Scientist: The target is an ABM domain-containing protein from unclassified Lentisphaerota.

Target sequence: MSDKDMITLVVPIRSRSDKKDAVRKRLVELAGQTVKEEGNICYNVHEEVAAPGDFIIYEKWKNQSALDFHMEQEYLKSFLSDGTELLREEIKGIFCKSLN

Starting minibinder: SVAEAARYALEFVKKVEENPEDPEEDIKIFEELIEEFREEMRELRKLPLSYEEYAQAASPLNKAVKAMEKLIKKLKQ

The predicted pose of the binder on its target:
Amino acid sequence: MSDKDMITLVVPIRSRSDKKDAVRKRLVELAGQTVKEEGNICYNVHEEVAAPGDFIIYEKWKNQSALDFHMEQEYLKSFLSDGTELLREEIKGIFCKSLN
Amino acid sequence: SVAEAARYALEFVKKVEENPEDPEEDIKIFEELIEEFREEMRELRKLPLSYEEYAQAASPLNKAVKAMEKLIKKLKQ
């Protein structure tokens, strides 16, 4: 019921090879700010063991308004604005249904 | 467009706030629009949009939904 409003997404982040240390640092900083947002349920950053510099973020938000608020934050906008310099791909969110 | 649909919904909210002629009918119209906008947001989540493209499309729809919900609560008082 309240979970019907919840938004779950998986976000792959593909750093440029010479930028992976910078992206790792930026993602840790971004997560530290994001978990303080009232509407954030979780924000977990992972790095692929077989592909250093490729990351996966698991995110859950209370509702669309929580995600809207997140998208308005300067720390996220700053990261996204650097995306073409830091990343080899656009950031895409894979929206998921939670099965448990 | 999504932005145009959201803008028209917000204009309608403003008109009803200023002159609520038939609150029961207005509530039904807003409830229908809210569901249509929520369905559109669910459809957007199925598309291969970038993170920013999704945010840009979904945010105005959600803002319109919130405005309509707020007006419905006011009309029911």

Colleague: Every structure and binding effect here comes from computation, with nothing measured experimentally.

Scientist: What does Arg45Gln do, in the binder's second helix?

Colleague: Predicted affinity rises. Arginine touches the target's Ile7 and Phe95 and hydrogen-bonds to its Gln64. Glutamine keeps only Phe95, and the binder's Tyr51 loses target Leu9, so the contacts don't explain the gain. This becomes the running best.

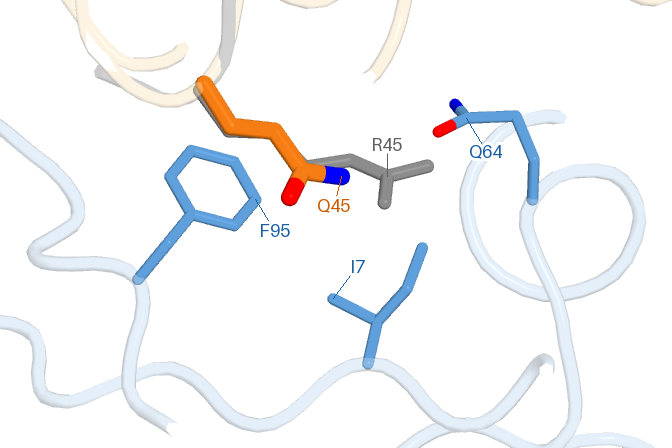
Arg45Gln near Ile7, Gln64 and Phe95, with the old side chain gray, the new orange and target residues blue. Only one of the repeated predictions is pictured each time, with dashes for its possible hydrogen bonds; the discussion ignores those that don't recur across predictions.

Scientist: And Met41Ser+Gln45Ile+Tyr51Val, across the second and third helices?

Colleague: Predicted affinity falls sharply, and no reliable pose emerges. In the running best, Met41 grazes target Gln64 and Gln45 meets Phe95, while Tyr51 lies against the target's Met71 and Ile91 and hydrogen-bonds to its Glu59. Too much may be disturbed at once.

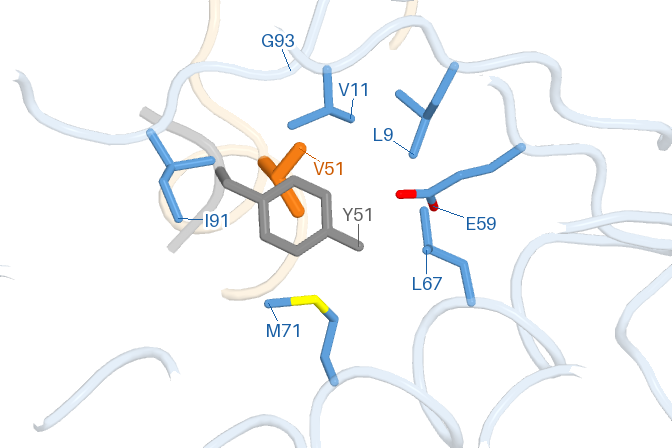
Tyr51Val with target Glu59, Met71 and Ile91.

Scientist: What about Pro48Leu+Leu49Tyr+Tyr51Leu, in the loop and the start of the third helix?

Colleague: It is predicted to bind far more weakly. Both loop positions trade light contact with target Lys92 for Gly93, where Tyr49 makes a backbone hydrogen bond. Leu51 keeps target Met71 but loses Glu59 and Ile91, including a backbone hydrogen bond to the latter. The loop may sit differently along that stretch.

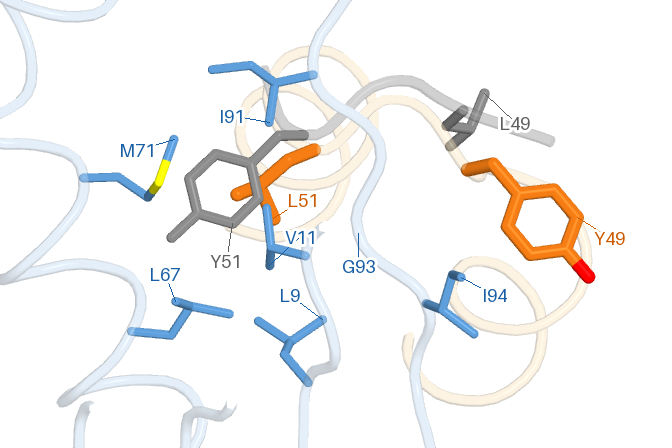
Tyr51Leu and Leu49Tyr with target Met71, Ile91 and Gly93.

Scientist: Glu52Asp alone, in the third helix?

Colleague: The predicted effect is negative. Glutamate rests against target Leu80, while aspartate only brushes Met71. Being one carbon shorter, it probably offers less nonpolar surface and holds its charge nearer these hydrophobic residues.

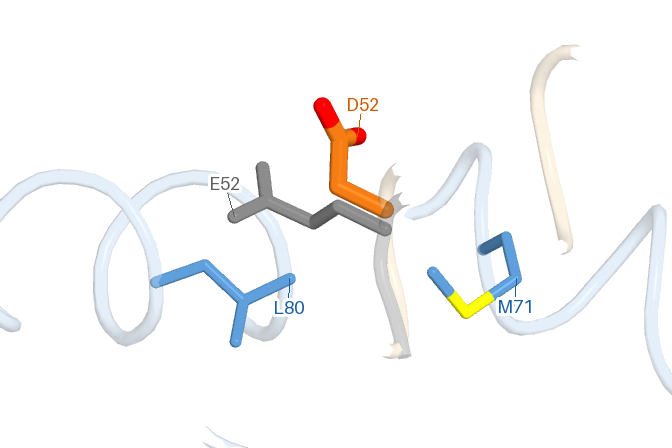
Glu52Asp with target Met71 and Leu80.

Scientist: How does Ser50Thr+Tyr51Leu+Ala57Leu fare?

Colleague: It is predicted to bind more tightly and becomes the running best. Thr50, in the loop, keeps serine's contact with target Glu90, and position 57 stays off the interface. Leu51 gives up target Glu59 but this time retains Met71, Ile91 and the backbone bond. Leucine plausibly suits this hydrophobic patch when that bond survives, though no mutation can take sole credit.

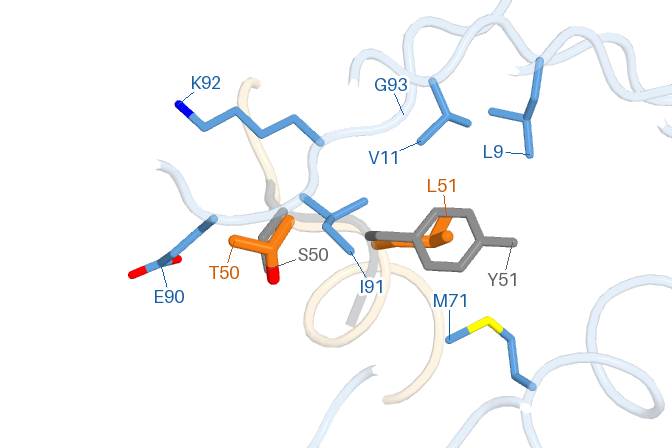
Tyr51Leu and Ser50Thr with target Met71, Glu90 and Ile91.

Scientist: Next, Leu49Tyr+Ala58Met+Lys66Ile?

Colleague: Predicted affinity decreases steeply. Tyr49 goes from skimming the target to engaging its Leu9, Gly93 and Phe95. In the third helix, Met58 presses on target Gln64 and Phe95, while position 66 still grazes Ser65. But the binder's Leu51 loses its backbone bond, and its Glu52 and Tyr54 lose packing, suggesting that the added bulk displaces better contacts.

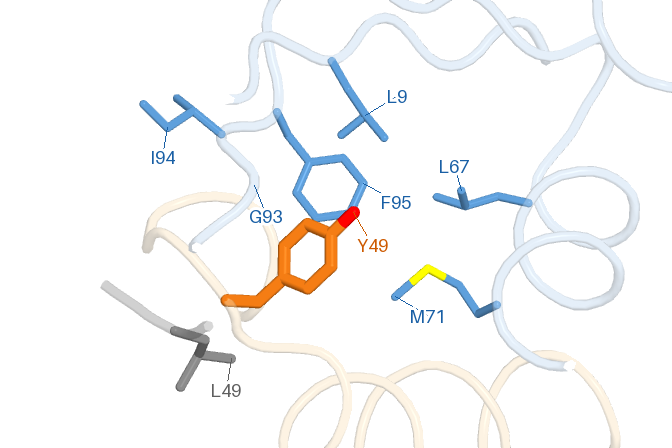
Leu49Tyr with target Leu9, Gly93 and Phe95.

Scientist: And Glu52Asp+Ala55Gln+Lys66Ala, all in the third helix?

Colleague: That is predicted to impair binding. Gln55 keeps alanine's contact with target Met71, adds Leu67, and hydrogen-bonds to Gln64 and Asp68. However, Asp52 loses target Leu80, and Ala66 loses a faint touch on Ser65. Aspartate is unfavorable alone, so the glutamine need not be at fault.

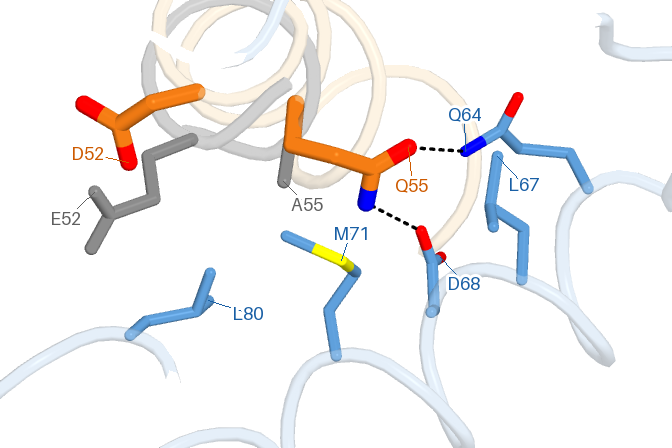
Ala55Gln and Glu52Asp with target Gln64, Asp68, Met71 and Leu80.

Scientist: What happens with Gln45Thr+Leu49His+Tyr54Val?

Colleague: The predicted effect is strongly negative, leaving the binder's placement uncertain. Beforehand, Gln45 and the third helix's Tyr54 both meet target Phe95, and Leu49 skims Lys92 and Gly93. Tyr54 also hydrogen-bonds to target Gln64. Valine has neither ring nor hydroxyl, a plausible but unisolated cause.

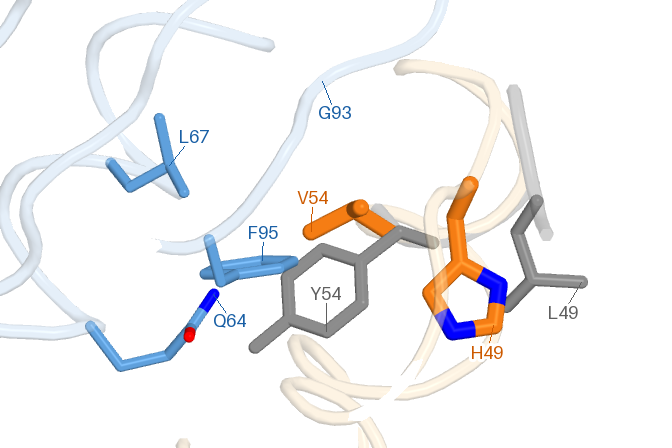
Tyr54Val and Leu49His with target Gln64, Gly93 and Phe95.

Scientist: Ala5Ile+Glu52Val+Lys70Glu?

Colleague: Predicted affinity is about the same, so the running best stays. Positions 5 and 70, in the first and third helices, have no lasting target contact. Val52 replaces glutamate's packing against target Leu80 with light touches on Met71 and Leu80, apparently an acceptable trade.

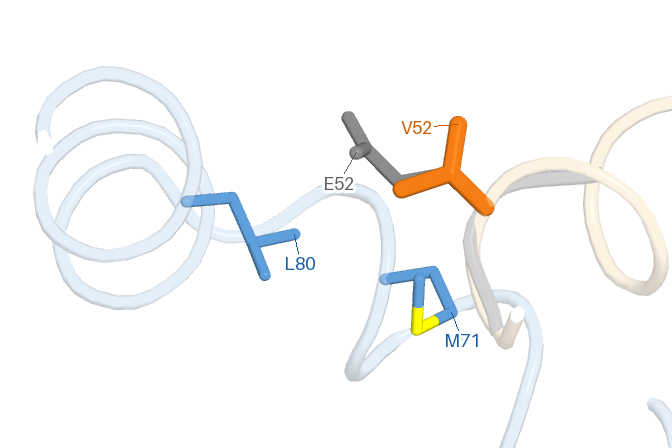
Glu52Val with target Met71 and Leu80.

Scientist: How about Leu49Tyr+Glu52Arg+Lys63Arg?

Colleague: Predicted affinity falls a long way. Tyr49 only skims target Lys92 and Gly93, as leucine does. Arg52 trades firm contact with target Leu80 for glancing ones, including the like-charged Lys77. Arg63, in the third helix, loses lysine's faint contact with target Glu72. Tyr49 recurs in large losses but never appears alone.

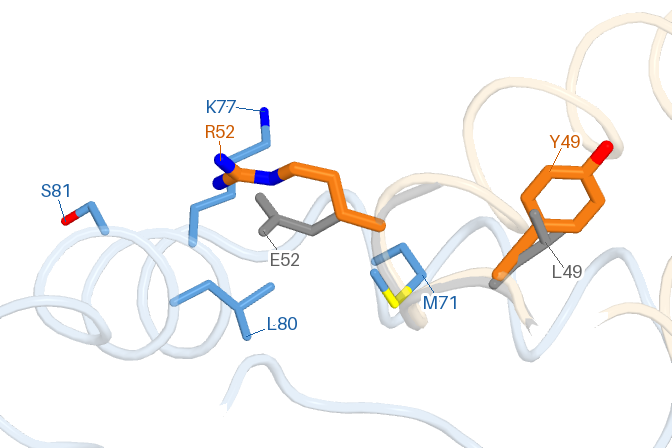
Glu52Arg and Leu49Tyr with target Met71, Lys77, Leu80 and Ser81.

Scientist: Lys76Arg, near the binder's C-terminus?

Colleague: The predicted effect is neutral, and it isn't kept. The charge is conserved, and neither residue engages the target.

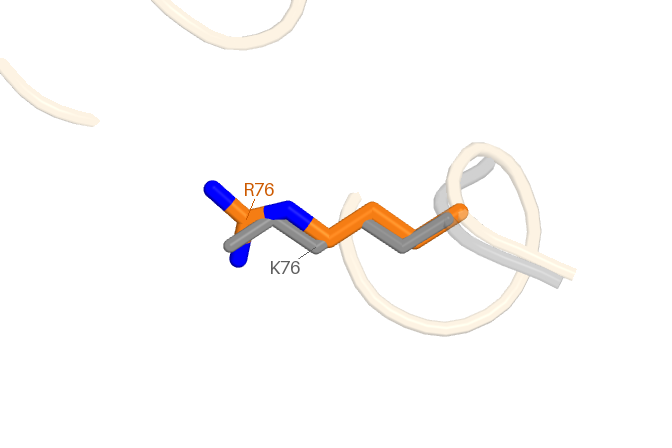
Lys76Arg, with no target residue close enough to draw.

Scientist: What does Leu47Met+Glu52Val+Ala55His do?

Colleague: Predicted affinity increases, making this the running best. Position 47, in the loop, stays clear of the target, and Val52 again lightly touches its Met71 and Leu80. Where alanine meets only Met71, His55 spans the target helix's Asp68, Met71 and Glu72. A polar ring could suit that mixed acidic and hydrophobic surface, although histidine isn't tested alone.

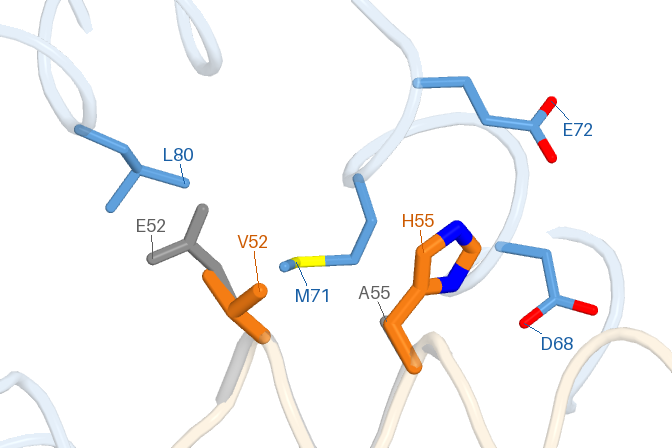
Ala55His and Glu52Val with target Asp68, Met71, Glu72 and Leu80.

Scientist: And Leu51Val+Ala58Asp+Lys63Pro?

Colleague: It is predicted to bind much more weakly. Val51 keeps the backbone bond but shifts from the target's Leu9 and Val11, which leucine now reaches, toward Met71 and Leu80. Asp58 hydrogen-bonds to target Gln64 but sits near the like-charged Asp68. Pro63 loses a salt bridge to target Glu72 and may distort the helix.

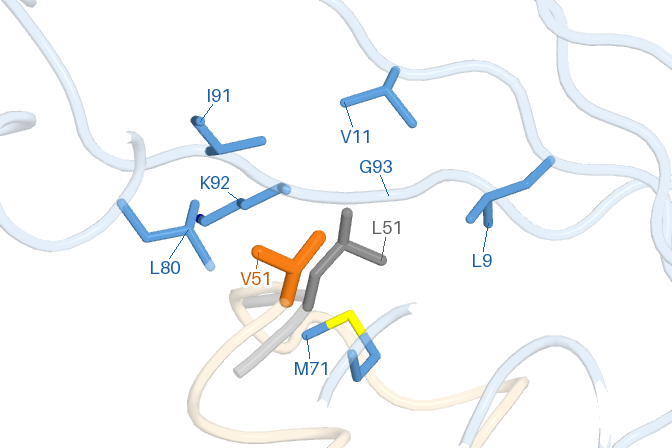
Leu51Val with target Leu9, Val11, Met71, Leu80 and Ile91.

Scientist: Pro48Gln+Ser59Met+Lys63His?

Colleague: Predicted affinity hardly moves, and the running best stands. Position 48 still grazes target Lys92. Met59, in the third helix, firms up serine's light contact with target Asp68, while His63 loses the salt bridge. Those changes may cancel, or both may matter little.

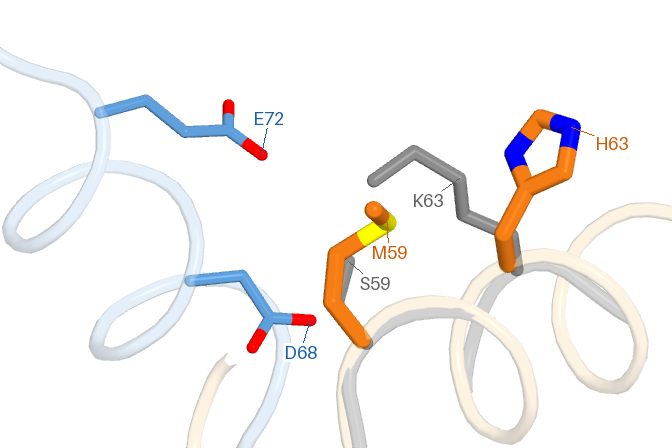
Ser59Met and Lys63His with target Asp68 and Glu72.

Scientist: What about Glu17Ala+Lys28Arg+Met41Ile, in the first two helices?

Colleague: Binding is predicted to be essentially unchanged, so none is kept. Positions 17 and 28 are off the interface. Ile41 touches target Gln64 more lightly than methionine, suggesting that this contact is forgiving.

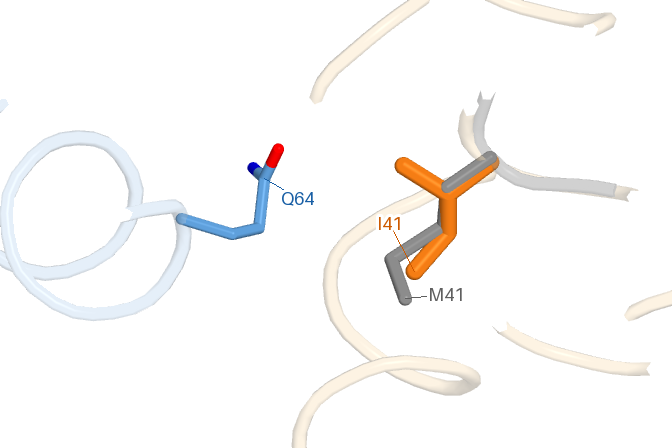
Met41Ile with target Gln64.

Scientist: Leu49Phe+Ala58Leu+Asn62Val?

Colleague: Predicted affinity decreases. Phe49 reaches the target's Leu9, Met71, Gly93 and Phe95, and Leu58 also meets Phe95, but the binder's Leu51 loses Leu9 and Val11. In the third helix, valine cannot make Asn62's side-chain hydrogen bonds, and the bonds to target Ser65 and Asp68 disappear. The new packing seems not to repay those losses.

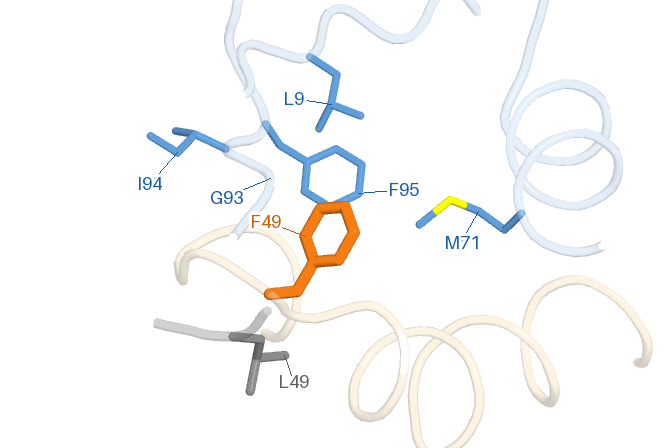
Leu49Phe with target Leu9, Met71, Gly93 and Phe95.

Scientist: And Ala58Leu by itself?

Colleague: It is predicted to impair binding severely, more than with those two partners. Alanine just brushes target Gln64, whereas leucine presses against Gln64 and Phe95. The binder's Gln45 and Pro48 gain contacts, but its Leu51 loses target Leu9, Val11 and the backbone bond to Ile91. The larger side chain probably levers the helix out of position.

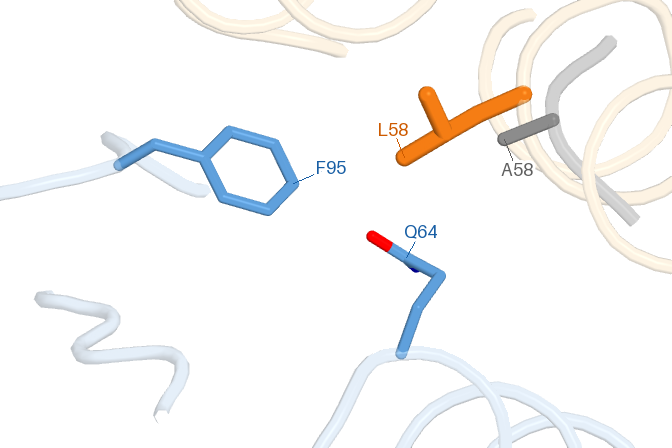
Ala58Leu with target Gln64 and Phe95.

Scientist: Lys46Gln, at the end of the second helix?

Colleague: There is no appreciable predicted effect, and lysine stays. Neither side chain makes steady contact with the target.

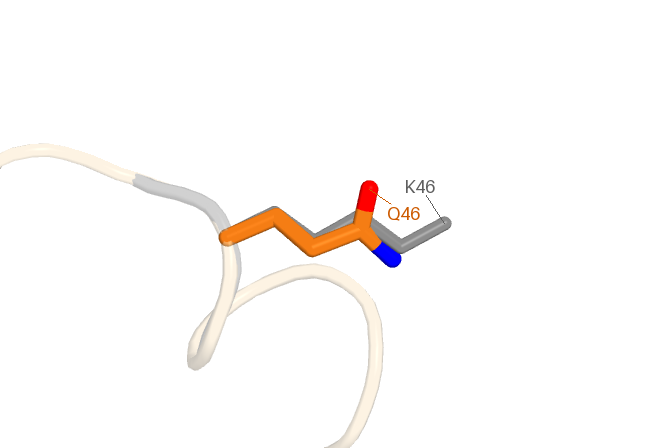
Lys46Gln, with no target residue close enough to draw.

Scientist: How does Val52Leu+His55Phe+Ala58Ser do?

Colleague: The predicted effect is negative. Leu52 loses the faint touch on target Leu80, Phe55 meets the same residues as histidine, and Ser58 gains a hydrogen bond to target Gln64. The contacts give no clear cause, though a nonpolar ring may suit the target's Asp68 and Glu72 less well.

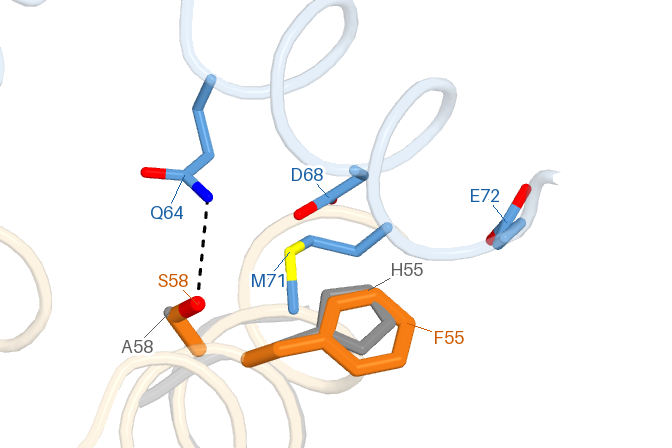
His55Phe and Ala58Ser with target Gln64, Asp68, Met71 and Glu72.

Scientist: Which design is best overall?

Colleague: The one carrying Arg45Gln+Leu47Met+Ser50Thr+Tyr51Leu+Glu52Val+Ala55His+Ala57Leu. It is predicted to bind far more tightly than the start, with a confidently modelled interface.

Final sequence: SVAEAARYALEFVKKVEENPEDPEEDIKIFEELIEEFREEMRELQKMPLTLVEYHQLASPLNKAVKAMEKLIKKLKQ

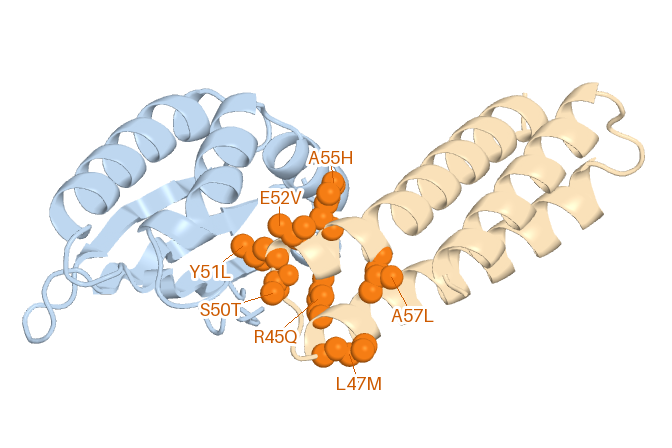
The final complex, with the target pale blue, the binder pale orange and side chains that differ from the start as orange spheres.

Scientist: So what does this target want from a binder?

Colleague: The predictions favor an interface built on the third helix. It has leucine at 51, against the target's Leu9, Val11 and Ile91, with its backbone bond to Ile91 intact. It has tyrosine at 54 for target Gln64 and Phe95, histidine at 55 across Asp68, Met71 and Glu72, and asparagine at 62 for hydrogen bonds to Ser65 and Asp68. Glutamine at 45 is preferred to arginine, while Met41 and Lys63 seem more replaceable.

They favor keeping alanine at 58 and avoiding aspartate at 52. Rings at 49 and valine at 51 also look unfavorable, though only combined mutants show this. Above all, they disfavor extra bulk that gains contacts while pulling the binder's Leu51 from its seat.